Designing a minibinder for an invasion associated locus B protein

How does a small protein grip a surface where oily and charged side chains lie side by side? Burying hydrocarbon is favorable, but taking water away from a charge or a backbone amide has a cost. That is the problem posed by this site, formed mostly of strands, on an invasion associated locus B family protein from Aliagarivorans.

The target sequence: MLNKLFVLLTAGLMAGQVFAANKQDFESWTLDCQAELCNISQLIMKRDGDMADVIAGISFIQLSEFAVLRLRLAPGIEAKKGVGIKIDQFKALHLPLTGCDERTCELNVKVDAQLLSQMRQGRVMSVAYIHDQQQQSLPVVLHGFDQAYLQLNND

The starting binder, 88 residues long: MKIKDILSSLESLRFMLEISDVDPEFAEEVVEEIERAREEGKLDRQNGVEVKSENLRIIAFRDGNIVKLKLKNLNTGEVESLRIKIVD

Predicted structure:
């Protein structure tokens, strides 16, 4: 759909308008730029027998002066324990939840140069938390994140 | 695993659409059409399905452990594309 529209607009008045940016996939990651805001995100679905449920969304959100890593997880997480984030063998981060409501639990962390470098070079980000007194560990595959990040910055 | 099994929980589908920042009103229309398609047996495919109504088109496709969901609002022309990684 969007490709056909681009062809029509570029063949038109030569000064044709550029429509909203496309989503581009890089392995398990999706780059989505709308106006001046871009994010790189991954949704994760956990298999349980013959069924599967979405349990998490991870977004790298590029703002004008810095980026934010946002995690959205299912509700019912033990908030006082927070969330652990560890990329491969690098130093773990222990972060508080921004908040939970009946539908989601969310955390936001400012991405510094070290975290960005680890996400670009790493293989797996492990996200750990306590749900119903059970430790949960969610693997977030990083393959593709660097390619999406390069595309975001080459524009 | 069939498409109906991947889209089996309406609660999970709503969660997915919410954390993807899909417009809430459109998200509910998507949920309703998926539920209807499931009841009509239209989701009994392994690799992909297309569900279309007067107001929307839904394409769900699975390639290994990646699910792609494309949602088009036929009234506004807006398109949402979601990419989901299946983990064990």
């Amino acid at each position: 759909m969007l490709n056909k529209l681009f062809v029509l607009l570029t063949a038109g008045l030569m000064a044709g308008q550029v429509f909203a940016a496309n989503k581009q996939d890089f392995e398990s990651w999706t780059l989505d730029c709308q106006a001046e805001l871009c994010n790189i995100s991954q949704l994760i679905m956990k298999r349980d027998g013959d069924m599967a449920d979405v349990i998490a969304g991870i977004s790298f959100i590029q703002l004008s002066e810095f980026a934010v890593l946002r995690l959205r997880l299912a509700p019912g997480i033990e908030a006082k324990k927070g969330v652990g984030i560890k990329i491969d063998q690098f130093k773990a981060l222990h972060l508080p939840l921004t908040g939970c409501d009946e539908r989601t639990c969310e955390l936001n962390v400012k991405v510094d140069a070290q975290l960005l470098s680890q996400m670009r070079q790493g293989r797996v980000m492990s996200v750990a938390y306590i749900h119903d007194q059970q430790q949960q560990s969610l693997p977030v595959v990083l393959h593709g994140f660097d390619q999406a990040y390069l595309q975001l910055n080459n524009d | 695993m069939k498409i109906k099994d991947i889209l089996s929980s309406l609660e999970s589908l709503r969660f997915m659409l919410e954390i993807s920042d899909v417009d809430p009103e459109f998200a509910e229309e998507v949920v309703e059409e998926i539920e209807r398609a499931r009841e009509e047996g239209k989701l009994d495919r392994q690799n992909g399905v297309e569900v279309k109504s007067e107001n929307l088109r839904i394409i769900a496709f699975r390639d290994g452990n990646i699910v792609k969901l494309k949602l088009k609002n036929l009234n506004t022309g807006e398109v949402e594309s979601l990419r989901i990684k299946i983990v064990d």

All structures and binding outcomes here are computer predictions, not measurements. Each mutant carries substitutions in the binder and is compared with its parent, the best design up to that point.

1. Binder V87, on strand 4, rests against target I44 and K46 and pairs its backbone with M45 and R47. What does V87I do? Computed binding holds about level, and the parent stays. Isoleucine keeps those contacts and reaches target P139, apparently for little benefit.

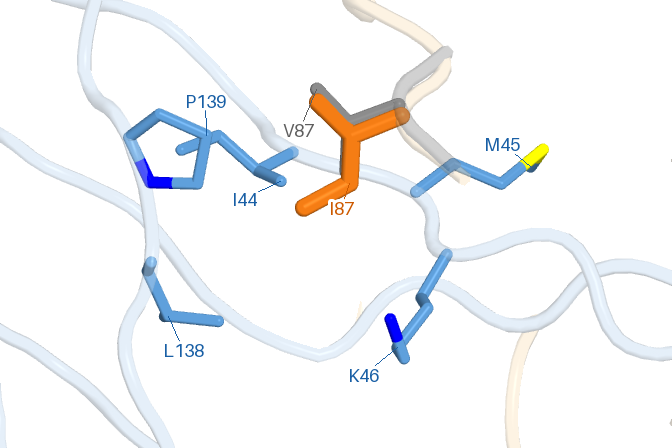
V87I beside target I44, K46 and P139, with the old side chain gray, the new one orange and target residues blue. These views use one predicted model apiece and draw its polar contacts as dashes; the text goes by what most predictions agree on, which may be fewer bonds.

2. The binder's last residue, D88, forms a salt bridge with target R47 and a backbone hydrogen bond to K46. Does lengthening it with D88E matter? Computed binding hardly moves, so aspartate remains. Glutamate preserves both interactions, suggesting that either length fits.

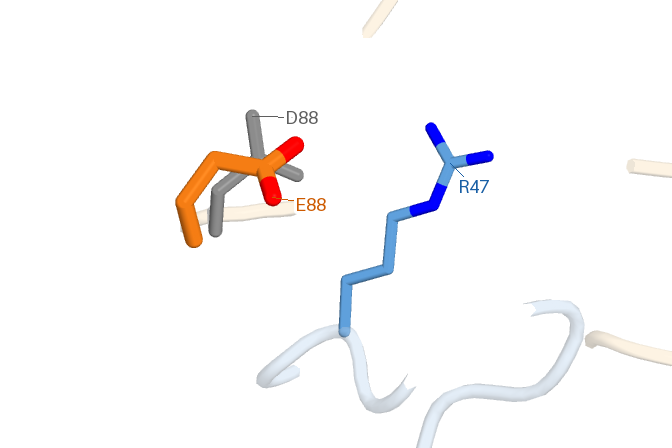
D88E next to target R47.

3. On strand 4, R83 pairs its charge with target D25 and hydrogen-bonds to the E27 backbone. How does R83H fare? Computed binding goes down. Histidine touches and hydrogen-bonds to D25 but loses the salt bridge and the E27 bond. Its rigid, polar ring may suit this spot poorly.

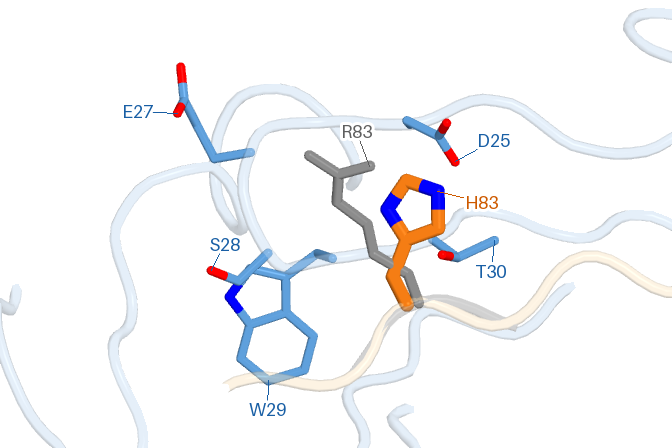
R83H among target D25, E27, S28 and W29.

4. In helix 1, I6 leans on target M45. What happens when I6V trims one carbon? Down goes computed binding. The binder shifts, with valine meeting target M51 and pairing its backbone with A52. The longer side chain probably helps seat this helix against M45.

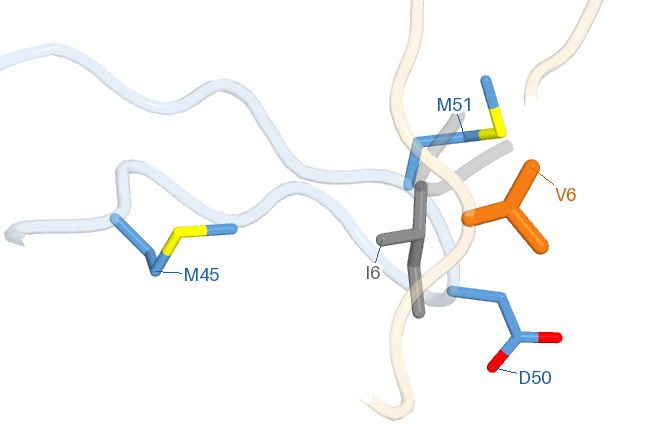
I6V near target M45, D50 and M51.

5. F15, on helix 2, nestles among target V54, I55, L73, A74 and T104. Binder D21 forms a salt bridge with target R72, while binder K72 has no lasting target contact. What follows from F15A/D21N/K72R? Computed binding goes down sharply. Alanine only grazes target T104, asparagine brushes N39, and arginine finds no partner. An emptied hydrophobic pocket is a plausible cause, though the lost salt bridge could share the blame.

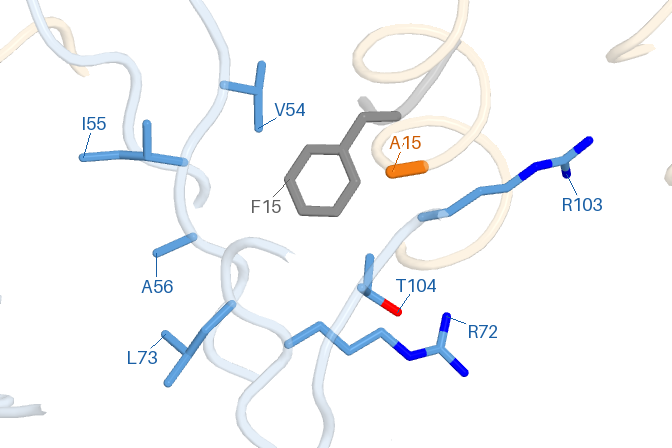
F15A with target V54, I55, L73 and T104.

6. Return to R83, with its links to target D25 and E27. What of an uncharged chain, R83M? Computed binding goes up by a wide margin, and this mutant becomes the parent. Methionine lies against target D25, S28 and W29. Flexible nonpolar packing seems worth more here than the salt bridge.

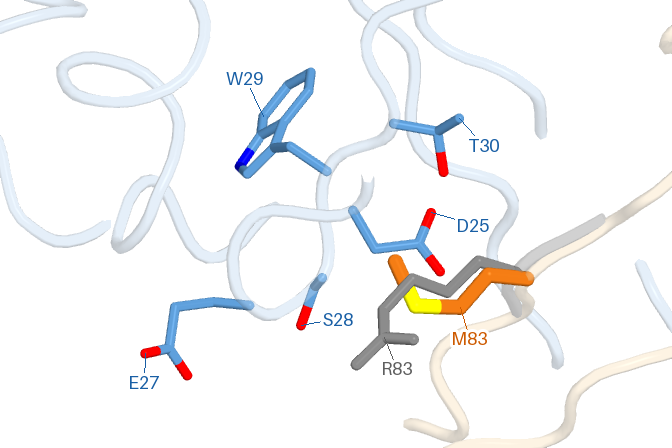
R83M among target D25, E27, S28 and W29.

7. E18, on helix 2, makes a salt bridge with target R103. What if E18K reverses the charge? Computed binding goes down. Lysine touches target R103 and T104, but an attraction has become a meeting of like charges, which likely explains the cost.

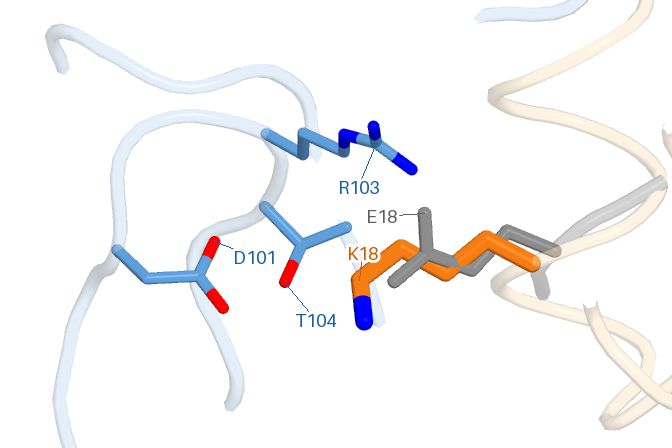
E18K facing target D101, R103 and T104.

8. Binder K72 has no steady partner, M83 covers target D25, S28 and W29, and binder D88 holds target K46 and R47. Where does K72W/M83N/D88W lead? Computed binding goes far down. The binder shifts, and none of the new residues keeps a stable target contact. Losing the methionine packing may matter, but the three effects cannot be separated.

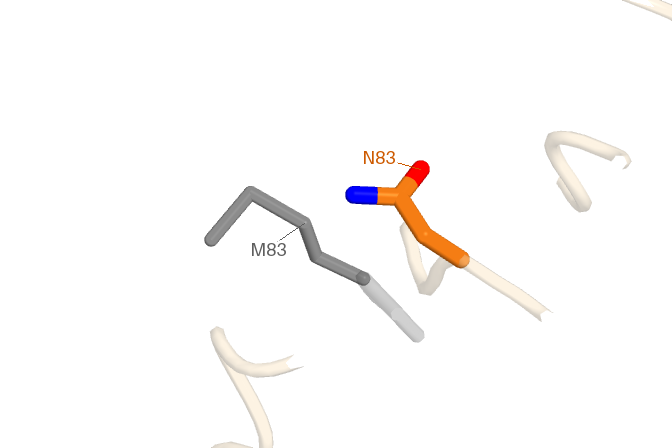
M83N, with the old binder laid onto the new pose and no target residue near enough to draw.

9. M16 on helix 2 touches target V54, binder K72 remains unengaged, and V87 now meets target I44, K46 and P139. What comes of M16L/K72E/V87I? Computed binding goes up, and all three substitutions pass into the new parent. Their own contacts are unchanged and do not explain the gain. Elsewhere, binder E80 gains a salt bridge with target K23, and binder K85 reaches target V141. No single substitution can be credited, and V87I alone was neutral earlier.

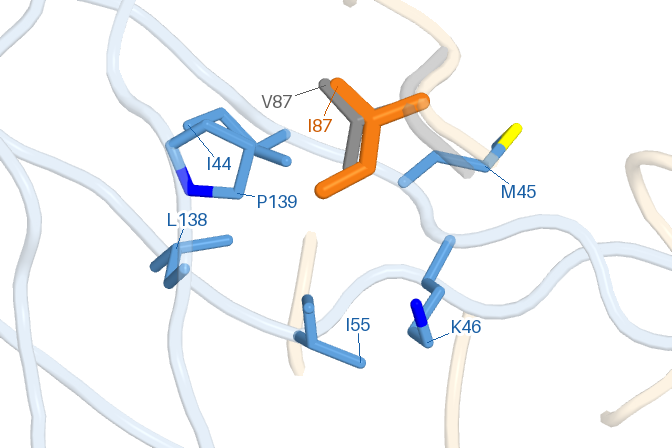
V87I beside target I44, K46, I55 and P139.

10. D5, in helix 1, lies against target D50 and M51 and shares a backbone hydrogen bond with A52. What is the effect of D5P? Computed binding goes down steeply. The binder docks differently, with proline against target M45 and A52 and that bond gone. The original placement may depend on the local backbone geometry, which proline restricts.

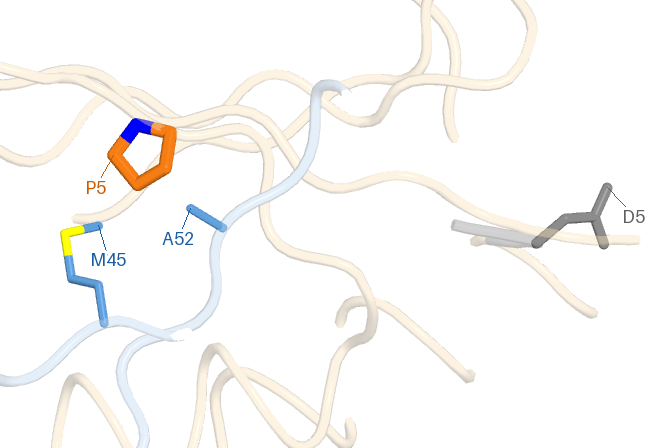
D5P near target M45 and A52, with the old binder laid onto the new pose.

11. I19, on helix 2, contacts target L43 and R72, and its backbone hydrogen-bonds to the latter. Does the isomer swap I19L register? It does: computed binding goes down. Leucine retains these contacts and adds target A56, but binder M1, I6 and S12 lose packing with target R47, M45 and D53, respectively. Different branching may unsettle the wider fit.

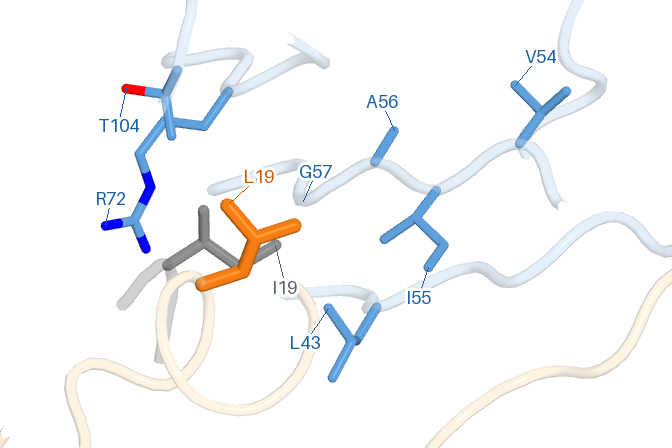
I19L with target L43, A56 and R72.

12. F15 occupies its pocket, while on strand 4 L82 touches target L43 and binder I84 spans target L43, I44 and M45. How about F15K/L82A/I84F? Computed binding goes down a long way. Lysine keeps only target V54 and bonds to the R103 backbone, alanine loses contact, and phenylalanine misses I44. Thinner nonpolar packing in both regions is the likely combined cause.

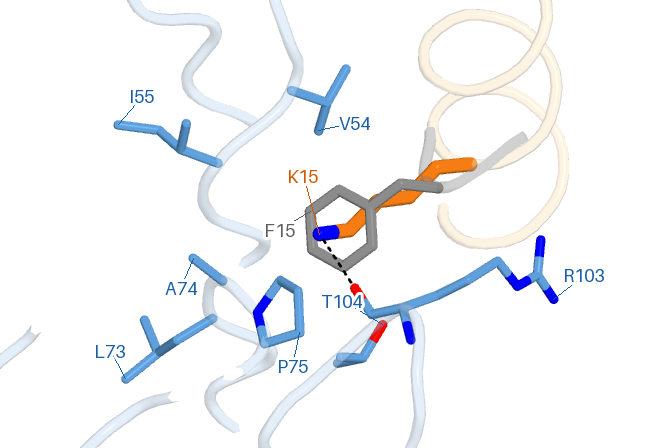
F15K among target V54, I55, L73 and R103.

13. D88 still pairs with target R47 and bonds through its backbone to K46. What if D88N removes the charge? Computed binding is essentially unchanged, and the parent is kept. The backbone bond survives without the salt bridge, so this terminal charge appears dispensable.

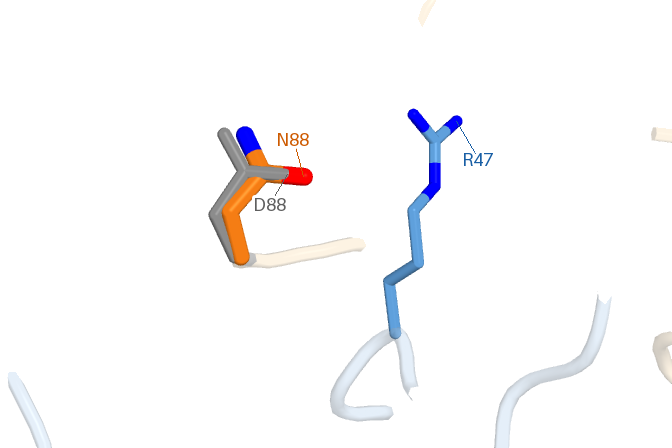
D88N next to target R47.

14. Consider F15 in its pocket, M83 on target D25, S28 and W29, and binder I84 along target L43 to M45. What does F15Q/M83F/I84L bring? Computed binding goes down heavily. Glutamine trades the pocket for a bond to the target R103 backbone, phenylalanine touches only D25, and leucine loses I44. Any of these packing losses could contribute.

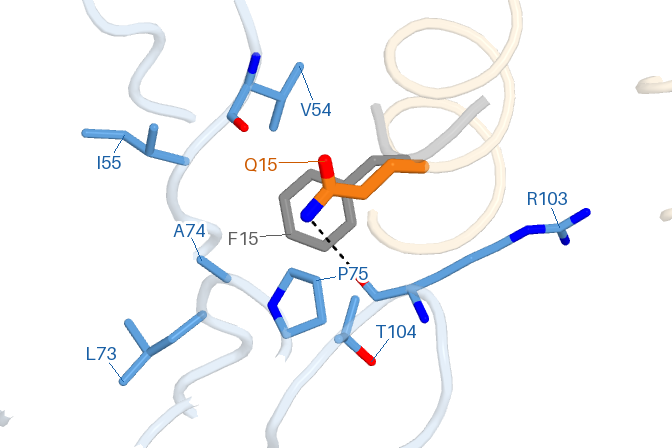
F15Q among target V54, I55, L73 and R103.

15. Back at D5, which meets target D50, M51 and A52, how does the aromatic D5Y compare? Computed binding goes far down. Tyrosine touches only A52, without the backbone bond, and the binder sits differently. Since tyrosine and proline both do this, aspartate itself may support the local geometry.

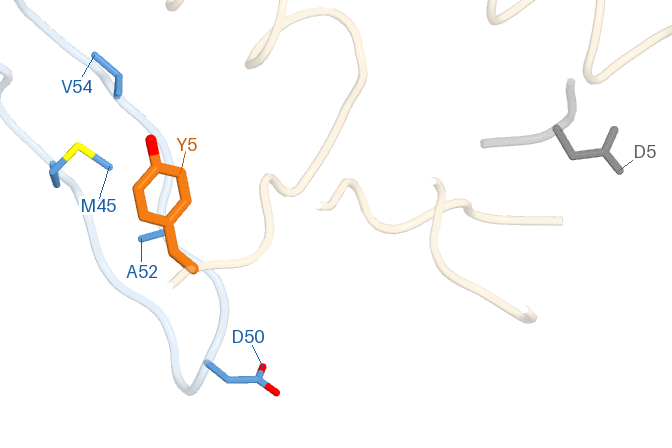
D5Y near target M45, D50, A52 and V54, with the old binder laid onto the new pose.

16. I87 rests on target I44, K46 and P139. What does the larger ring of I87F do? Computed binding goes down. Phenylalanine adds target V141 and keeps the backbone pairing, but binder S12 and F15 lose contacts with target V54. Extra bulk on the strand may disturb the seating of helix 2.

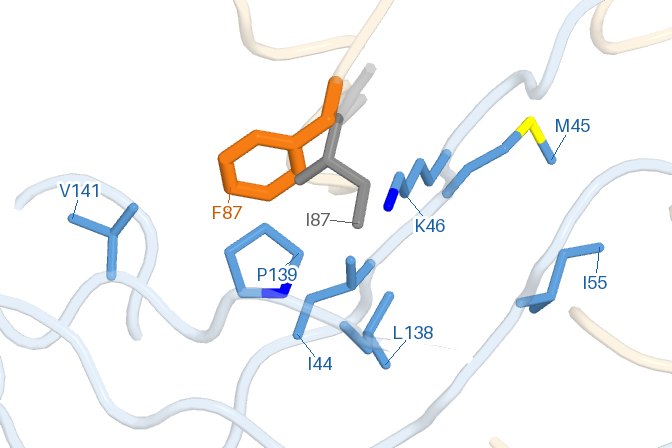
I87F with target I44, K46, P139 and V141.

The best design is mutant 9, which carries M16L/K72E/R83M/V87I and has computed binding far above that of the start.

Its sequence: MKIKDILSSLESLRFLLEISDVDPEFAEEVVEEIERAREEGKLDRQNGVEVKSENLRIIAFRDGNIVKLKLENLNTGEVESLMIKIID

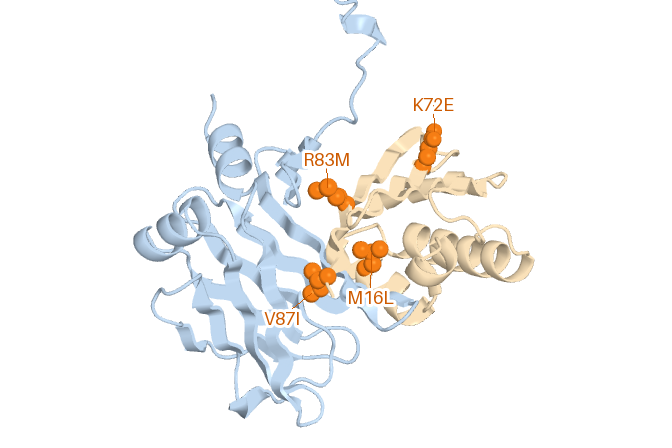
The final complex, with the target pale blue, the binder pale orange and side chains that differ from the start as orange spheres.

So what does this target want? The predictions favor a binder strand whose backbone, at positions 85 and 87, pairs with target L43, M45 and R47. Along it, the clearest gain comes from methionine at 83, lying against target D25, S28 and W29. Valine or isoleucine suits 87 better than phenylalanine, and 88 accepts aspartate, glutamate or asparagine.

On the binder's helices, the predictions favor aspartate at 5, isoleucine at 6 and 19, and glutamate over lysine at 18. They also support keeping F15 in its hydrophobic pocket and L82 and I84 against target L43, although these change only in combination. They argue against small or polar replacements at those nonpolar positions, proline or tyrosine at 5, and changes of shape that gain one local contact while loosening the rest of the interface.